Researcher: The target is a DUF427 domain-containing protein from Phyllobacteriaceae.

Target sequence: MQPLAANSARHPGALTITPFNGTVTVRFSDAIVASTERAKVLHEEGHDPVFYIPFEDIYFDLLEKTNTTRRSPSKGTASYWRVHAVGGSADDFMWAYETPDTPAKAIARHGAFDPDKARIDADPAEDKRHTPHIPE

Starting nanobody, numbered sequentially: QVQLQESGGGLVQPGGSLRLSCAASGSNFSKNSMGWYRQAPGKQRELVAAITSQGIPLYADSVKGRFTISRDNAKNTVYLQMNSLKPEDTAVYYCTAFRGPDNDAYWGQGTQVTVSS

Predicted structure:
Amino acid sequence: MQPLAANSARHPGALTITPFNGTVTVRFSDAIVASTERAKVLHEEGHDPVFYIPFEDIYFDLLEKTNTTRRSPSKGTASYWRVHAVGGSADDFMWAYETPDTPAKAIARHGAFDPDKARIDADPAEDKRHTPHIPE
Amino acid sequence: QVQLQESGGGLVQPGGSLRLSCAASGSNFSKNSMGWYRQAPGKQRELVAAITSQGIPLYADSVKGRFTISRDNAKNTVYLQMNSLKPEDTAVYYCTAFRGPDNDAYWGQGTQVTVSS
């Protein structure tokens, strides 16, 4: 029996999670919902790369956790939050894997944002000329 | 449903440049994140670059500084400018349109890039 069908149909999720070197800011309308220098990028083959932002850098005062959940075969069960601002709200604005499966452990306590509803700006910190030293 | 048509591949000498294009047909191109993968013979397929629906580019470490991904939503087209090409960049390059976290991407048929003296 050739292993091709098992390999192609049951790939164990080539999932990587890497730090993003730079600043990521998330807005809903004019309100900043998150701002971080510690974002991670999750990539799974065939799927969008997604920014995940530590909960410490998310302004939960604008967010309301809802009863919506969604199962991911590779990451676990996602919980969802809606966002509220002056003049509007949006359902399913942020999600998080609060108890992620082992391949996604590094994004525990990180939130990701729907790019159709959120404005996500990423500003890489890299400077090709010369990076200033961190003050001591 | 989205259909993807790559173009711009070919044979080029080391140090040369190529620009790949991927024309998308179908609805909602501006809402899709787009990407380029490559697969060399005997290697696993790897992401080369992606660009989000909001225009944020992401690159594999092996191509940072040499490759630039961009998109033109008016033309429903994503581009990969490949500069300073090396023999190890030789591969079939596939355009992809991502459909969100739980759906398989749409894939183009691929275009061959060969970097050889």

Modeller: Every structure and binding effect described here is a computational prediction, not a measurement.

Researcher: The first trial makes two changes in the binder's CDR3: phenylalanine 98 to methionine and aspartate 104 to serine. Phe98 lies against the target loop of Gly46, His47, Asp48 and Pro49, while Asp104 has no steady contact. Would this variant bind weaker than the starting design, or stronger?

Modeller: Stronger, the predictions say, so it becomes the working design. Met98 covers the same loop residues, and Ser104 makes no lasting contact. The pose shifts: the binder's Arg99 gains a backbone hydrogen bond with target Gly46 and its Leu58 reaches target His43, while its Tyr37 loses hold of both. Flexible methionine may fit the loop better than a rigid ring, but this trial cannot separate the two changes.

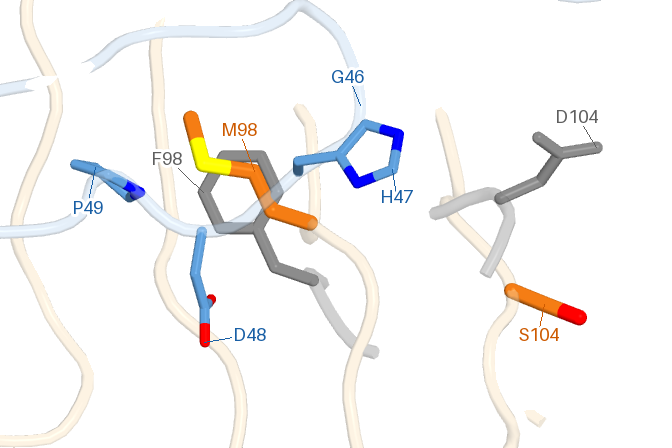
Phenylalanine 98 to methionine and aspartate 104 to serine, with target Gly46 to Pro49; old side chains are gray, new ones orange and target residues blue. Dashes in these pictures mark polar contacts in a single prediction; the text follows the consensus of the predictions, so the two can differ.

Researcher: Take alanine 105 to glycine, in CDR3. Ala105 rests against target Gly46. Is this variant going to bind worse?

Modeller: Yes, it is predicted to be far worse, with no reliable binding pose. Glycine removes a methyl group and loosens the backbone, which this version of CDR3 may not tolerate. Ala105 stays.

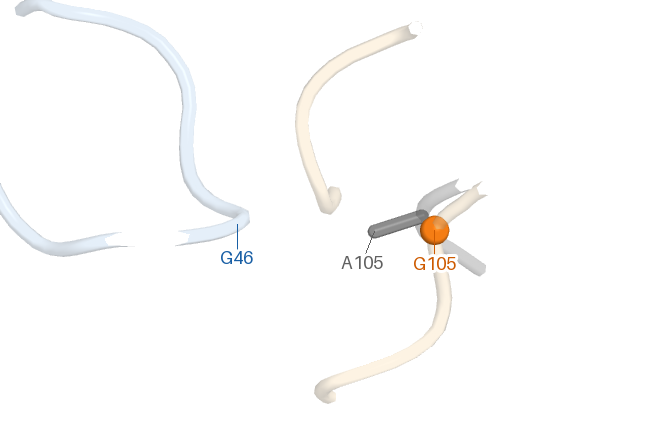
Alanine 105 to glycine, laid onto the earlier pose beside target Gly46.

Researcher: In CDR1, Ser33 touches target Asp48 and hydrogen-bonds to it. Would serine 33 to arginine disrupt binding?

Modeller: Yes, severely in the prediction, and no dependable complex emerges. Arginine could pair with aspartate in principle, but it probably needs much more room than serine has here. We keep Ser33.

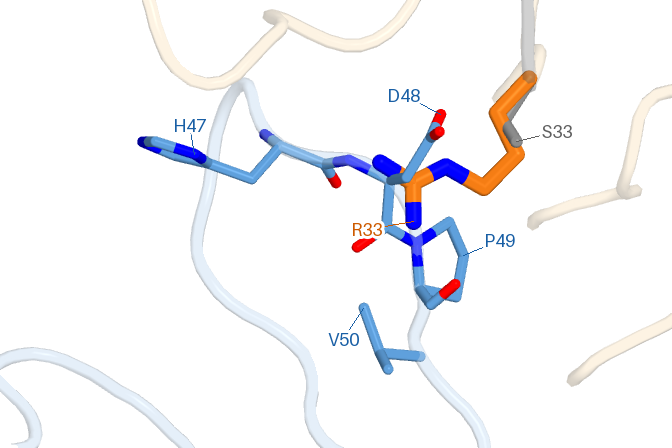
Serine 33 to arginine, superimposed on the earlier pose near target His47, Asp48, Pro49 and Val50.

Researcher: I only have budget for variants that improve binding. Does leucine 58 to valine qualify? Leu58, in CDR2, sits against target Phe20, Val41, His43, Pro49 and Phe51.

Modeller: It doesn't; predicted binding goes down, and the pose becomes uncertain. That patch is largely hydrophobic, and the shorter valine probably cannot reach across it as leucine does. Leu58 remains.

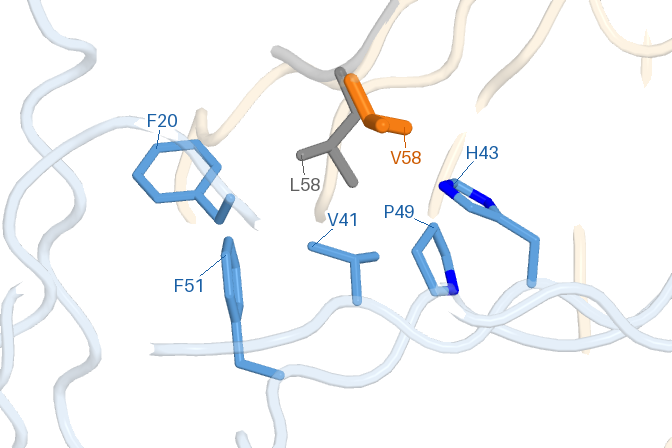
Leucine 58 to valine, placed on the earlier pose among target Phe20, Val41, His43, Pro49 and Phe51.

Researcher: What about serine 53 to phenylalanine together with leucine 58 to tryptophan, both in CDR2? Ser53 has no regular target contact, and Leu58 occupies that hydrophobic patch. Weaker than the working design, or stronger?

Modeller: Much weaker, most likely, and the model finds no convincing way to dock it. Tryptophan may overfill a site that valine underfills, although Phe53 could also be responsible. Neither change is kept.

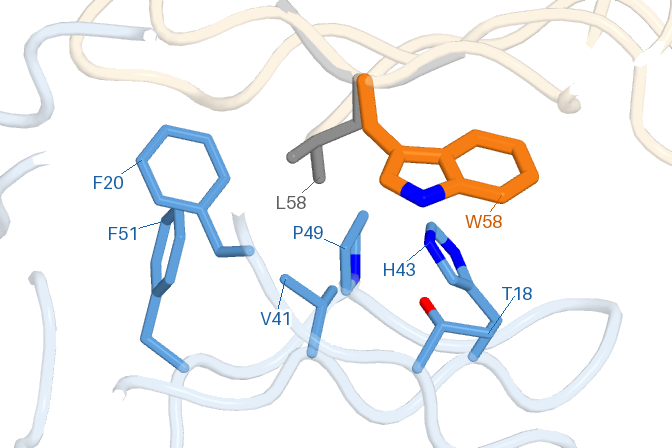
Leucine 58 to tryptophan, laid onto the earlier pose with target Thr18, Phe20, Val41, His43, Pro49 and Phe51.

Researcher: Consider glutamine 54 to tyrosine with methionine 98 to tyrosine. Gln54, in CDR2, hydrogen-bonds to the backbone of target Pro115 and Ala118, and Met98 covers the Gly46 to Pro49 loop. Will this variant bind worse?

Modeller: Yes, far worse by prediction, with no settled pose. Tyrosine is unlikely to reproduce the bonds of glutamine's amide, and it may also crowd the target loop from position 98. Either could explain the loss, and both are dropped.

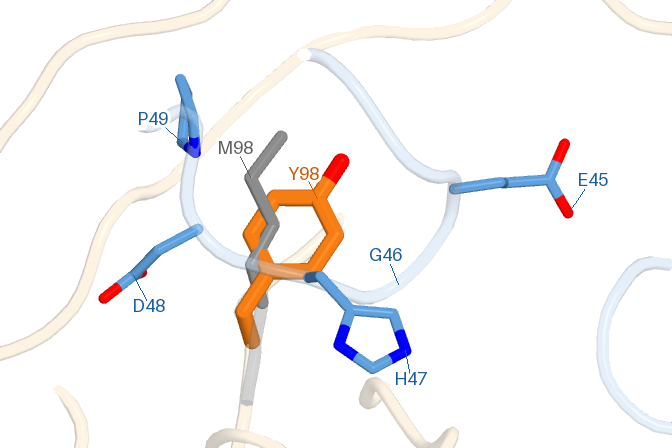
Methionine 98 to tyrosine, overlaid on the earlier pose beside target Glu45 to Pro49.

Researcher: This trial pairs serine 33 to proline with isoleucine 56 to glutamine. Ser33 bonds to target Asp48, and Ile56, in CDR2, nestles against target Phe51, Ile120 and Ala122. Would the pair disrupt binding?

Modeller: Yes, the computed disruption is large, and the binder cannot be placed with confidence. Proline has no hydroxyl to offer Asp48, and glutamine brings a polar group to a greasy surface. Both are plausible causes, and the working design stands.

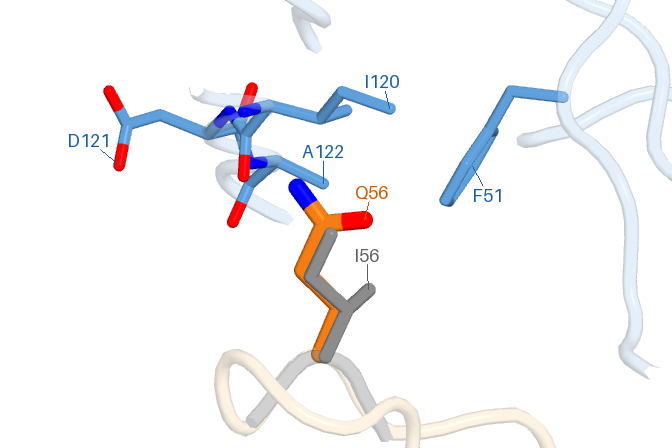
Isoleucine 56 to glutamine, set on the earlier pose near target Phe51, Ile120, Asp121 and Ala122.

Researcher: Asn32, in CDR1, makes no steady contact with the target. Does asparagine 32 to tyrosine earn a place in my budget?

Modeller: It does; predicted binding goes up, and Tyr32 joins the working design. It has no stable target contact either, but the pose moves. The binder's Arg99 leaves target Gly46 and His47 for a salt bridge with target Asp116, and the backbone of its Gly100 hydrogen-bonds to target Asp48. The effect seems indirect, perhaps through the ring influencing how CDR3 sits.

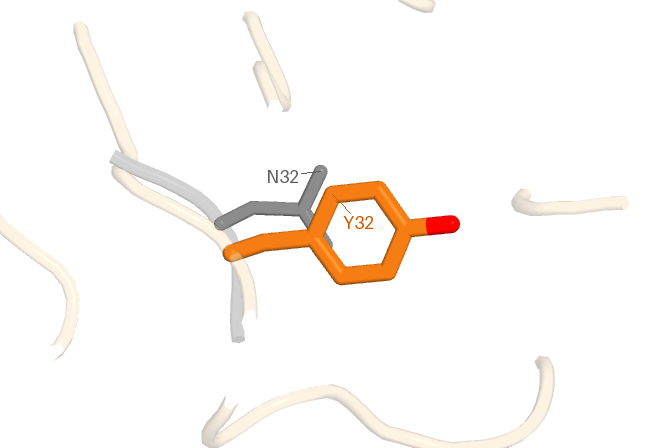
Asparagine 32 to tyrosine, with no target residue close enough to be drawn.

Researcher: Serine 104 to aspartate restores the starting residue. Ser104 now just grazes target Gly46. Would this bind weaker than the working design, or stronger?

Modeller: Stronger, most likely, and Asp104 is carried forward. It only brushes target Gly46 and His47, but the pose shifts and its CDR3 neighbours engage. Pro101 meets target Val50, Asp102 forms a salt bridge with target Lys75, and the backbone of Asn103 hydrogen-bonds to target His47. Aspartate may favor a loop shape that presents them well. This also hints that Met98 drove the first trial's gain, though the background has since changed.

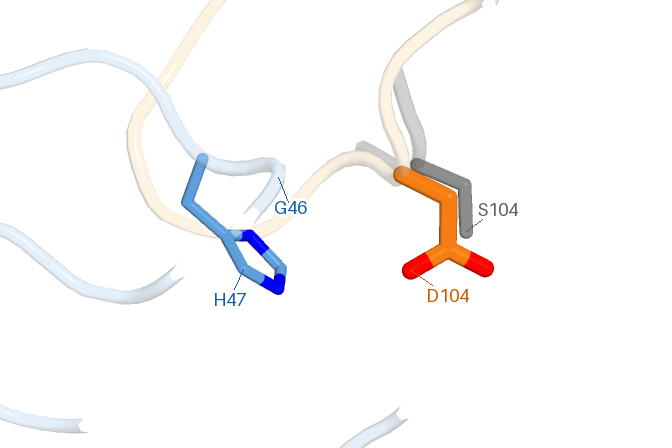
Serine 104 to aspartate, beside target Gly46 and His47.

Researcher: Now methionine 98 to tyrosine on its own. Met98 still lies along target Gly46 to Pro49. Is this going to bind worse?

Modeller: Yes, much worse in the prediction, with no trustworthy pose. So Tyr98 can do this damage without a change at binder position 54. Phenylalanine is accommodated in the starting design, which suggests that the extra hydroxyl, or a ring in the shifted pose, fits poorly. Met98 stays.

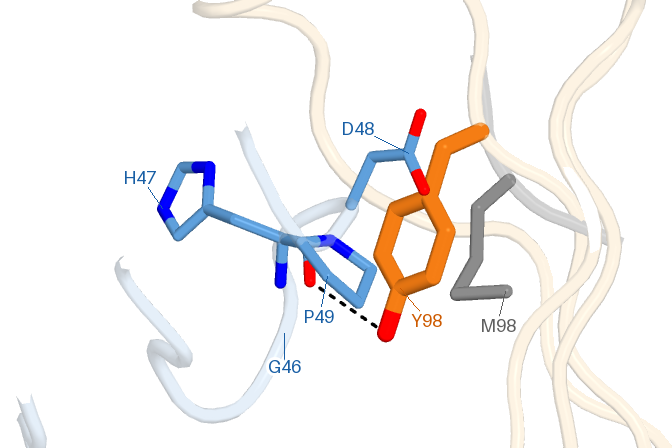
Methionine 98 to tyrosine, with target Gly46, His47, Asp48 and Pro49.

Researcher: Alanine 105 to glycine comes up again, this time with Tyr32 and Asp104 in the binder. Ala105 touches target Gly46 and shares a backbone hydrogen bond with it. Would the change disrupt binding?

Modeller: No, here it enhances predicted binding, and Gly105 enters the working design. The backbone bond survives without the methyl contact. The binder's Asp104 gains a hydrogen bond to target His47, its Asp102 settles against target Ser72, and its Leu58 gains contact with target His43, while its Tyr37 lets go of His43 and Gly46. With CDR3 better anchored, glycine may let the loop bed down instead of merely loosening it. The same change can have opposite effects in different backgrounds.

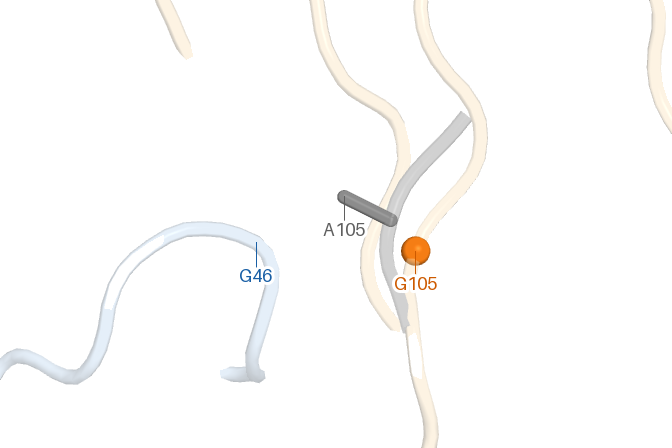
Alanine 105 to glycine, next to target Gly46.

Researcher: Take glutamine 54 to methionine with asparagine 103 to glutamine. Gln54 now bonds to the backbone of target Pro115, Ala118 and Ile120, while Asn103 only skims target Gly46 and His47. Does this pair qualify as an improvement?

Modeller: It doesn't; predicted binding falls sharply and no clear pose remains. Methionine is about glutamine's size but lacks the amide that makes those bonds. That is the likelier cause, though Gln103 cannot be ruled out. Both changes are left behind.

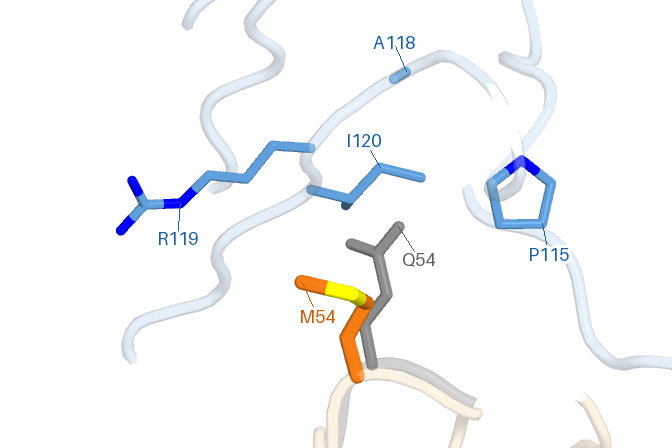
Glutamine 54 to methionine, laid onto the earlier pose near target Pro115, Ala118, Arg119 and Ile120.

Researcher: Gly105 holds target Gly46 backbone to backbone. Would glycine 105 to valine bind weaker than the working design, or stronger?

Modeller: Far weaker, most likely, with no credible docking. A branched side chain probably obstructs the close approach of the two backbones, where even alanine now does less well. We keep Gly105.

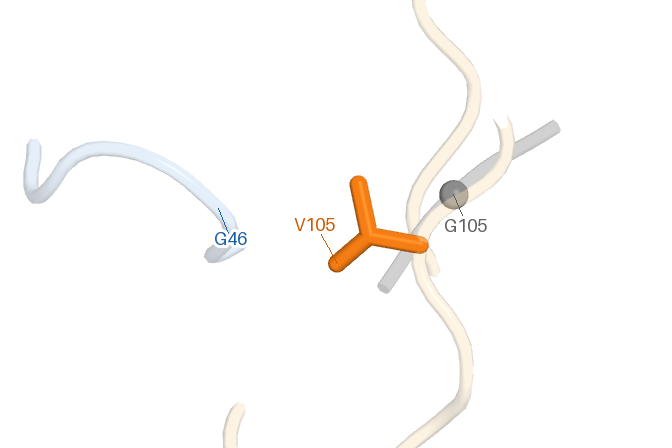
Glycine 105 to valine, beside target Gly46.

Researcher: Asn28, in CDR1, has no consistent target contact. Is asparagine 28 to aspartate going to bind worse?

Modeller: No, the two are predicted to bind about equally. Asp28 also stays clear of the target, so its charge apparently has little to act on. Asn28 is retained.

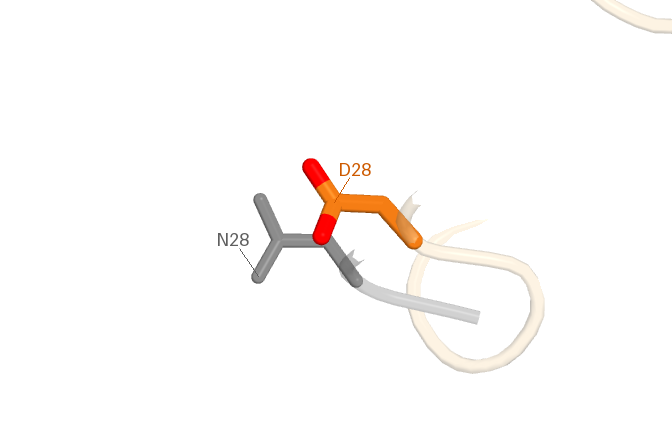
Asparagine 28 to aspartate, with no target residue near enough to show.

Researcher: Ser33 still hydrogen-bonds to target Asp48. Would serine 33 to leucine disrupt binding?

Modeller: Yes, badly according to the model, which reaches no firm pose. Leucine cannot make that bond and probably crowds the aspartate, so Ser33 stays.

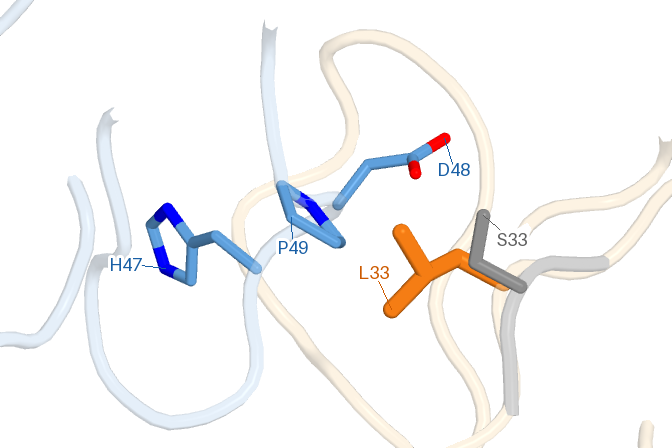
Serine 33 to leucine, superimposed on the earlier pose with target His47, Asp48 and Pro49.

Researcher: And serine 33 to histidine, again replacing the hydroxyl that bonds to target Asp48? Does that make my budget?

Modeller: It doesn't; computed binding drops steeply, and the pose is unresolved. Histidine can donate a hydrogen bond, yet it fares poorly, as arginine and leucine do. The position seems to need small size as well as a donor, and Ser33 is kept.

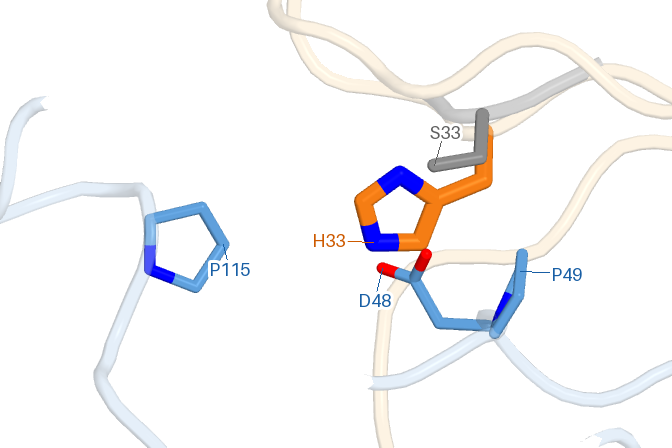
Serine 33 to histidine, placed on the earlier pose near target Asp48, Pro49 and Pro115.

Researcher: Which design is best overall?

Modeller: The one carrying asparagine 32 to tyrosine, phenylalanine 98 to methionine and alanine 105 to glycine, with Asp104 as at the start. It is predicted to bind far better than the starting nanobody, with a confidently modelled interface.

Final sequence: QVQLQESGGGLVQPGGSLRLSCAASGSNFSKYSMGWYRQAPGKQRELVAAITSQGIPLYADSVKGRFTISRDNAKNTVYLQMNSLKPEDTAVYYCTAMRGPDNDGYWGQGTQVTVSS

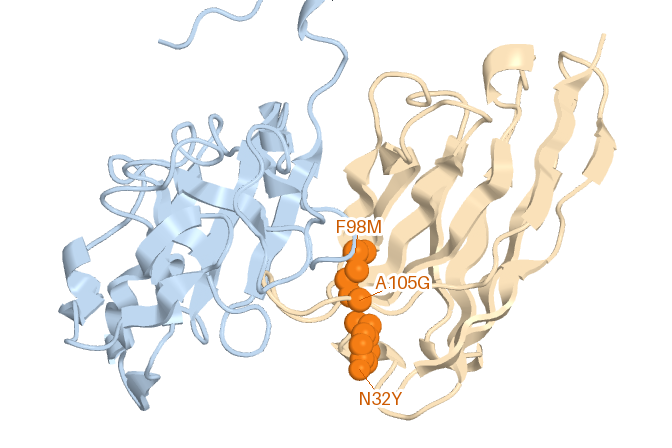
The whole final complex, with the target pale blue, the binder pale orange and the side chains that differ from the start as orange spheres.

Researcher: What does this target want from a binder?

Modeller: The predictions favor a close fit around the target's Gly46 to Pro49 loop. On the binder, that means flexible, nonpolar Met98 along the loop, small Ser33 bonding to Asp48, and Asp104 bonding to His47. Gly105 suits the approach to Gly46, but only with Tyr32 and Asp104 present among the backgrounds tried.

In CDR2, they favor medium-sized hydrophobic side chains, Leu58 and Ile56, on the surface around target Phe51, and the amide of Gln54 against the target backbone. The evidence for Ile56 and Gln54 rests on contacts and paired changes. Modelled salt bridges surround this core: binder Lys31 and Arg99 to target Asp116, binder Asp102 to target Lys75, and the binder's framework Arg45 to target Glu45.

In the binder, the predictions argue against larger residues at 33, tyrosine at 98 and valine at 58 or 105, and less certainly against tryptophan at 58, a polar residue at 56 or losing the amide at 54.